Swapping residues in a nanobody against an ABM domain-containing protein

The target is an ABM domain-containing protein from the Terrabacteria group: MSLTVNLYYTGKNRSARKFAEEMESSGVADRIRKEPGNEKYEYFIPLDDPETILLIDSWKNQESLDAHHASPMMQELADLRKKYDLHMRVERYISDENGIPSSDQKFIRK

The starting nanobody, numbered sequentially like the target, was: EVQLVESGGGLVQAGGSLRLSCVASGITVSKNDMAWYRQPPGNERDWVATIIDDKTVYADSVKGRFTVSRDNAKNTLYLQMNSLEPEDTATYYCWDFEKNIWGQGTLVTVSS

Nothing was measured in the lab: all structures were computed, and each effect was judged from a prediction model's assessment of the interface.

The first variant made the swap Phe97→Tyr in the nanobody's CDR3, where the phenylalanine lay against the target's Ser71, Pro72 and Met73. It was predicted to be neutral and was not kept. Tyrosine touched the same residues, suggesting that the shared aromatic ring supplied the contact.

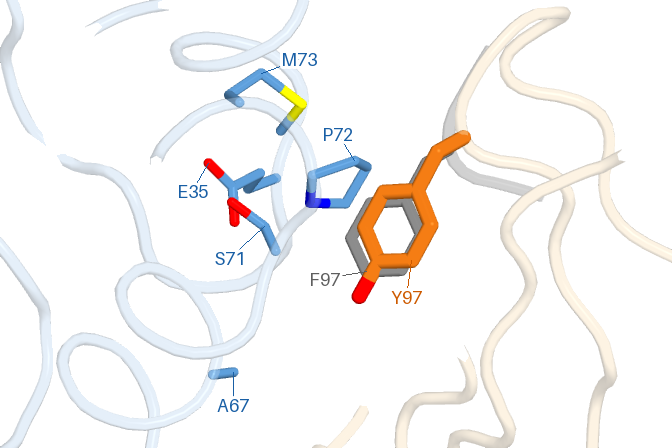
Phe97→Tyr near the target's Ser71, Pro72 and Met73, with the old side chain gray, the new one orange and target residues blue. Only one of the repeated predictions is pictured each time, with dashes for its possible hydrogen bonds; a bond that most other predictions lack is treated as absent in the text.

The next variant combined Phe97→Tyr with Val29→Ile and Asp33→Asn in CDR1. Val29 had no steady target contact, while Asp33 touched the target's Pro72. The combination was predicted to be beneficial and became the working design. The swapped positions' contacts were unchanged. Elsewhere, the nanobody's Asp46 gained a salt bridge to the target's Lys60, its Trp95 reached the target's Glu35, and its Glu44 stopped nestling against Lys60. An uncharged amide may suit the nonpolar proline better than a carboxylate, but no swap could be credited individually.

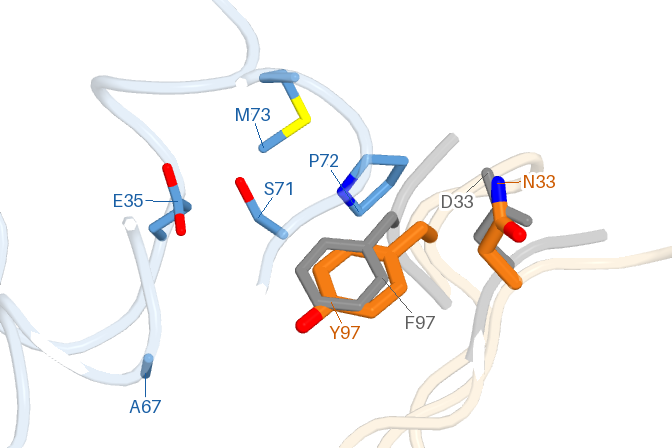
Phe97→Tyr and Asp33→Asn near the target's Ser71, Pro72 and Met73.

In CDR2, Val57→Phe replaced a side chain resting on the target's Ala70. This variant scored below the working design and was dropped. The ring touched the target's Asp66, Ala67 and Ala70, but the nanobody sat differently, perhaps because the original pose could not accommodate such bulk.

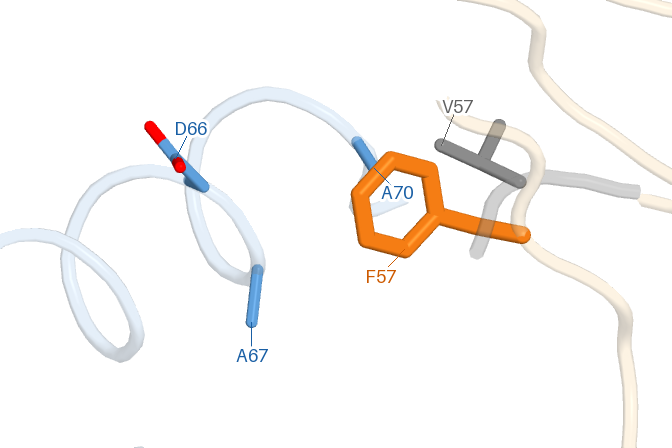
Val57→Phe beside the target's Asp66, Ala67 and Ala70.

Val57→Pro changed the same neighbor of Ala70. It was predicted to improve binding and was carried forward. Proline kept that contact, although the Asp46 salt bridge disappeared and the nanobody's Trp47 and Thr50 eased away from the target's Asp66 and Ala70, respectively. The contacts did not explain the gain; a compact residue that stiffens the backbone may fit well here.

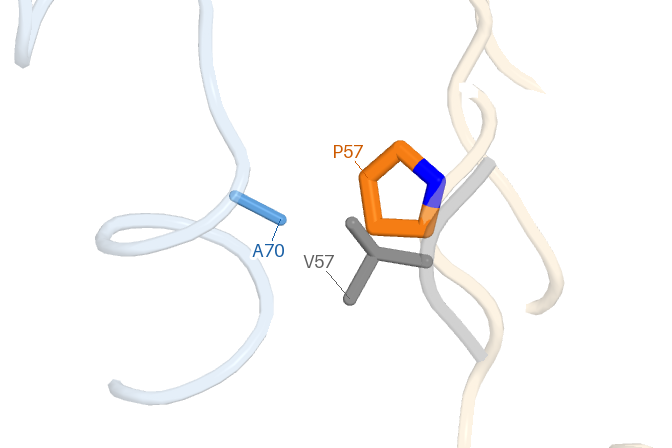
Val57→Pro beside the target's Ala70.

Tyr97→Asn removed the nanobody's ring from the target's Ser71, Pro72 and Met73. The swap was predicted to be strongly deleterious and was discarded. The model could no longer place the nanobody reliably. Aromatic faces stack well on proline and methionine, and a small polar amide probably could not cover this patch.

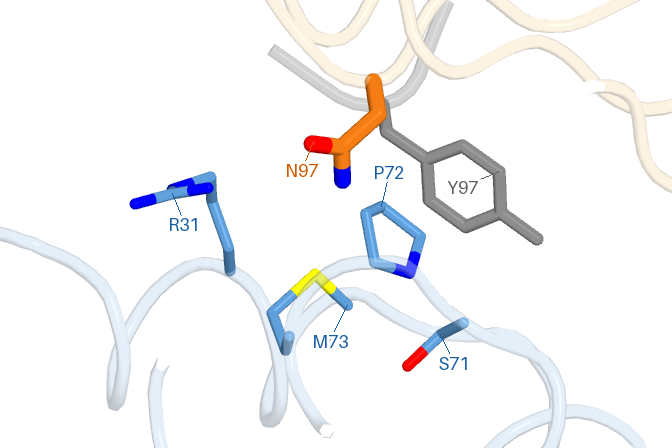
Tyr97→Asn overlaid on the earlier pose, near the target's Ser71, Pro72 and Met73.

Thr50→Ala shortened a CDR2 residue that only grazed the target's Ala70. The variant scored far below the working design, which stayed in place. No dependable pose emerged. So faint a contact hardly accounted for this, but threonine may have supported neighboring nanobody side chains.

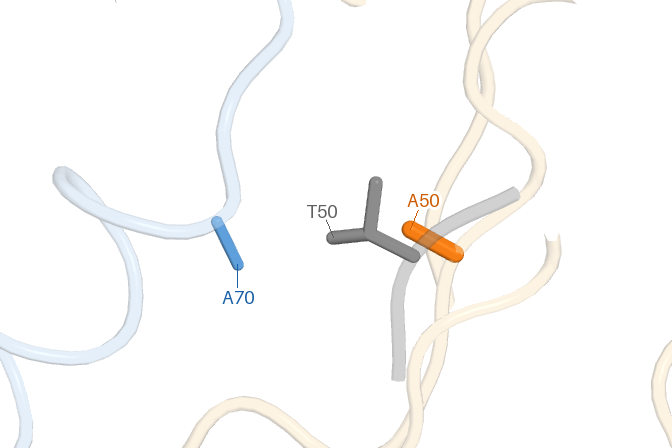
Thr50→Ala near the target's Ala70.

Another variant joined Asn33→Asp, Pro57→Val and Tyr97→Trp, at positions touching the target's Pro72, Ala70 and Ser71–Met73 patch, respectively. Together they were predicted to impair binding severely and were rejected. The binding arrangement became uncertain. Tryptophan might have been too large, but the other swaps restored starting residues, and the effects could not be separated.

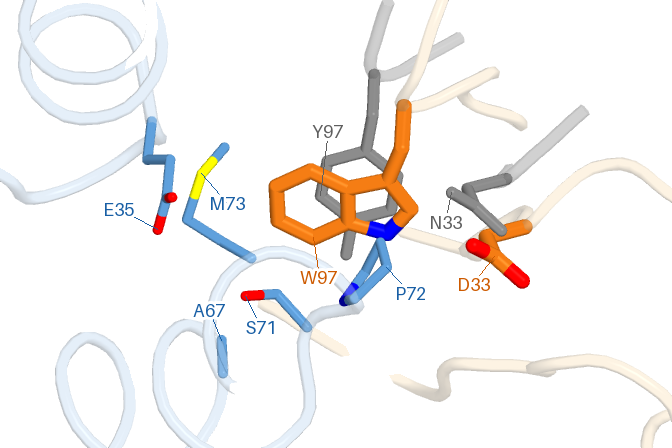
Tyr97→Trp and Asn33→Asp near the target's Ser71, Pro72 and Met73.

Asn33→Asp and Tyr97→Phe, both beside the target's Pro72, were then combined with Asn100→Gln, at a CDR3 position touching the target's Lys34. This set was predicted to be very harmful and was not kept. Gln100 retained Lys34 and reached the target's Arg31, hydrogen bonding to its backbone. However, Phe97 lacked the Met73 contact, and the nanobody's Trp95 lost Glu35. The new hydrogen bond apparently did not compensate for the other changes.

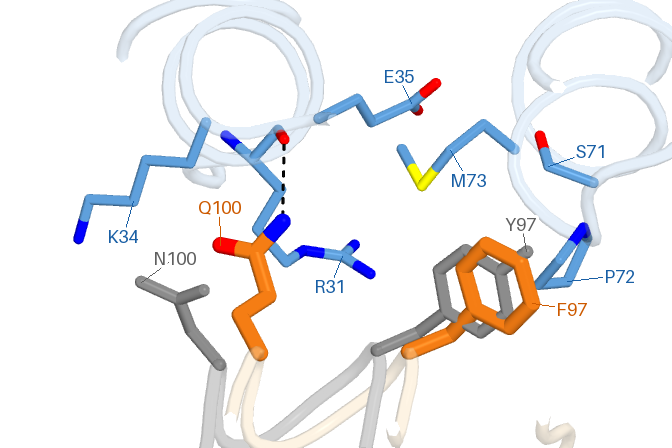
Tyr97→Phe and Asn100→Gln with the target's Arg31, Lys34, Pro72 and Met73.

Ile52→Met altered a CDR2 residue lying against the target's Ser71 and Pro72. It was predicted to strengthen binding and joined the working design. Methionine touched only Pro72, so the gain did not come from reaching more residues. A nonpolar side chain without isoleucine's branch next to the backbone may settle more easily against the proline.

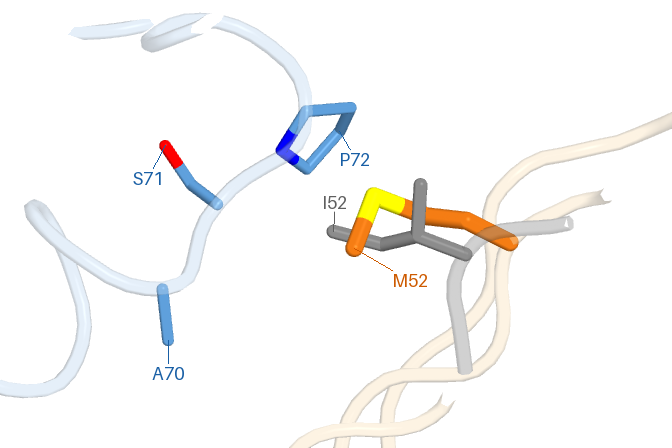
Ile52→Met beside the target's Ala70, Ser71 and Pro72.

Met52→Leu revisited that contact with Pro72. The swap was predicted to be harmless but offered no gain, so methionine stayed. Leucine also touched Pro72. It too is hydrophobic and unbranched at the beta carbon, suggesting that these features mattered more than sulfur.

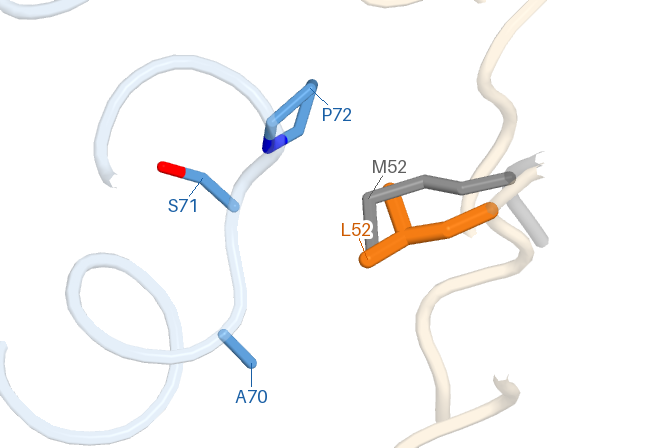
Met52→Leu beside the target's Ala70, Ser71 and Pro72.

Asn100→Lys changed the nanobody residue resting on the target's Lys34. It was predicted to weaken binding greatly and was set aside. The model found no convincing placement. A positive charge near the target's Lys34 and Arg31 would plausibly be repelled.

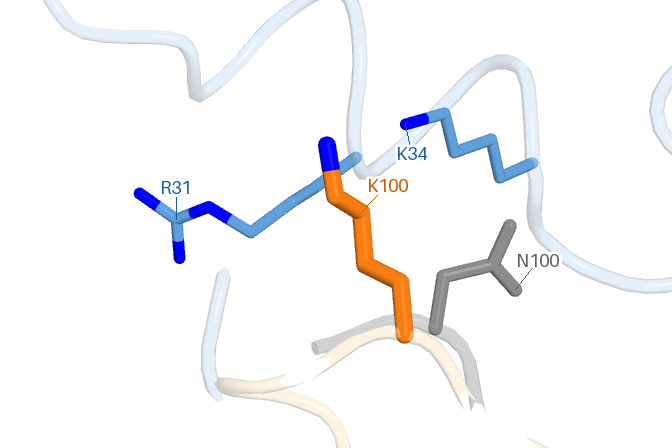
Asn100→Lys overlaid on the earlier pose, near the target's Arg31 and Lys34.

Glu98→Trp replaced a CDR3 residue that just brushed the target's Arg31. The variant scored far below the working design and was dropped. Tryptophan lay against the target's Pro72, Met73 and Glu76. The nanobody's Tyr97 gained a hydrogen bond to the target's Glu35 and its Trp47 regained Asp66, but its Trp95 and Asn100 both lost Lys34. The bulky ring may have displaced the loop, and removing a negative charge near Arg31 may have added to the cost.

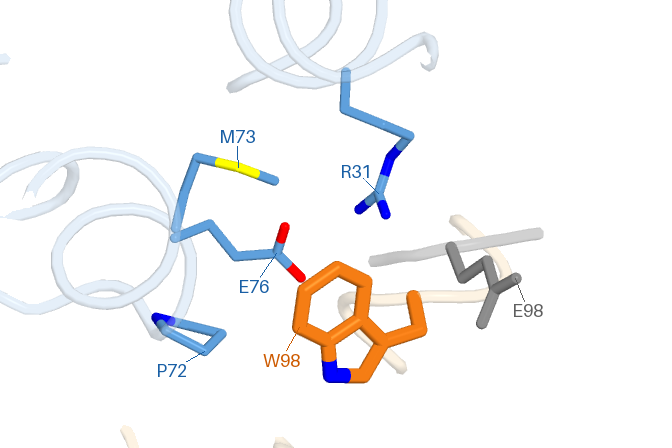
Glu98→Trp with the target's Arg31, Pro72, Met73 and Glu76.

Tyr97→Phe, on its own, removed the hydroxyl from the ring covering the target's Ser71, Pro72 and Met73. It was predicted to be deleterious, so tyrosine remained. Phenylalanine kept those contacts, but the nanobody's Trp95 lost the target's Lys34. Since the two rings had scored alike in the starting design, the hydroxyl's value seemed to depend on the surrounding swaps.

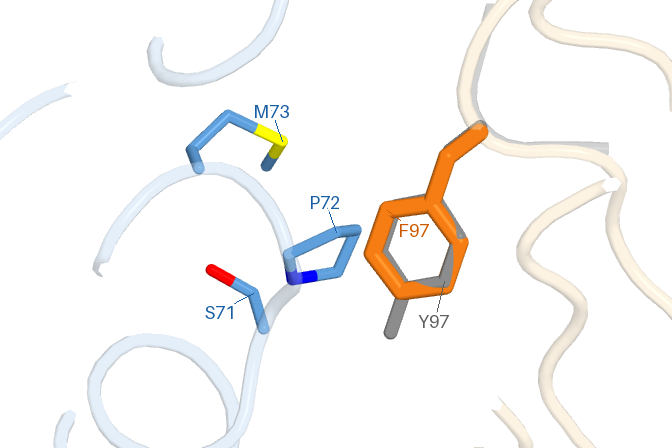
Tyr97→Phe beside the target's Ser71, Pro72 and Met73.

Asn33→Val, Tyr97→Arg and Asn100→Ser together changed the nanobody's contacts with the target's Pro72, Ser71–Met73 patch and Lys34. They were predicted to impair binding sharply and were discarded. The pose was unresolved. Replacing the aromatic ring with a charged chain was a plausible cause, though it was not isolated.

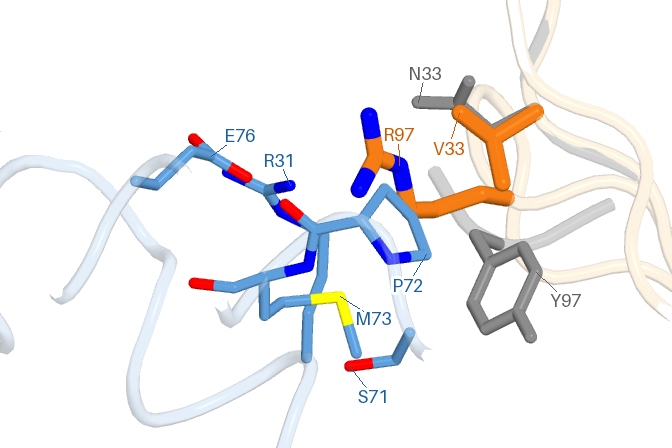
Tyr97→Arg and Asn33→Val overlaid on the earlier pose, near the target's Arg31, Pro72 and Met73.

Tyr97→Arg was also combined with Asn33→Gly and Pro57→Leu, altering the contacts with the target's Ser71–Met73 patch and Ala70. This variant was predicted to be highly harmful and was not kept. Again no trustworthy pose appeared. That fitted a need for the ring at 97, although flexibility at 33 or bulk at 57 could have contributed.

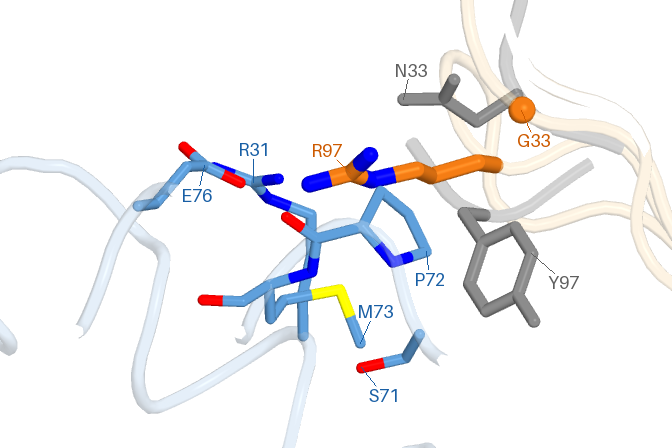
Tyr97→Arg and Asn33→Gly overlaid on the earlier pose, near the target's Arg31, Pro72 and Met73.

Asn32→Arg in CDR1 and Asp53→Pro in CDR2, both at positions without steady target contact, were tried with Asn100→Ala beside the target's Lys34. The combination was predicted to be neutral, leaving the working design unchanged. Arg32 and Pro53 also made no steady contact, Ala100 still touched Lys34, and the nanobody's Trp95 lost Glu35. The amide at 100 therefore seemed dispensable, at least in this combination.

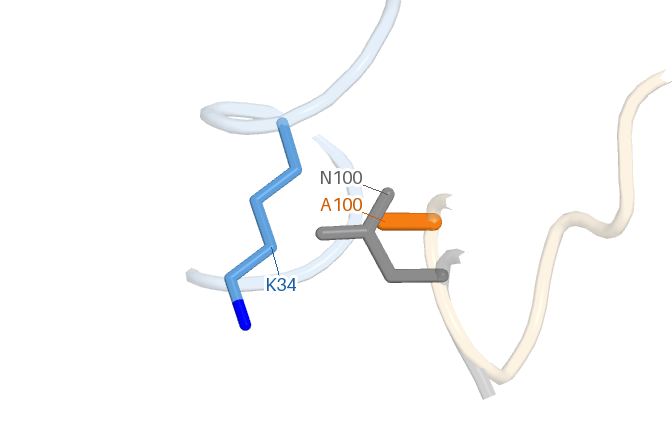
Asn100→Ala beside the target's Lys34.

The best design overall carried Val29→Ile, Asp33→Asn, Ile52→Met, Val57→Pro and Phe97→Tyr. It scored far above the starting nanobody, with moderate confidence in the predicted interface. Its sequence was: EVQLVESGGGLVQAGGSLRLSCVASGITISKNNMAWYRQPPGNERDWVATIMDDKTPYADSVKGRFTVSRDNAKNTLYLQMNSLEPEDTATYYCWDYEKNIWGQGTLVTVSS

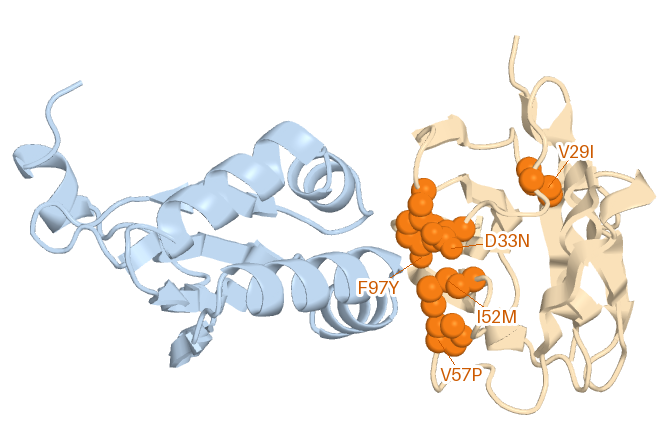
The final complex, with the target pale blue, the nanobody pale orange and side chains that differ from the start as orange spheres.

Against this target, the predictions favor covering the patch from Ala70 to Met73 with uncharged side chains of suitable size. On the nanobody, that means an aromatic ring at 97, preferably tyrosine, methionine or leucine at 52, and a compact proline at 57. They also favor keeping Thr50 and Glu98 despite their faint contacts. Asn33 accompanies these residues, though its own contribution was never isolated.

The rest of the modelled interface rests on nanobody residues that were never swapped: Trp47 on the target's Ala67 and Ala70, Tyr37, Trp95 and Trp102 around its Pro36, and Glu44 in a salt bridge with its Lys60. Beside the target's Lys34, a small neutral residue appears to suit nanobody position 100. The predictions argue against a positive charge there, bulky rings at 57 or 98, and loss of the ring at 97, and they show that additional contacts need not mean a better design.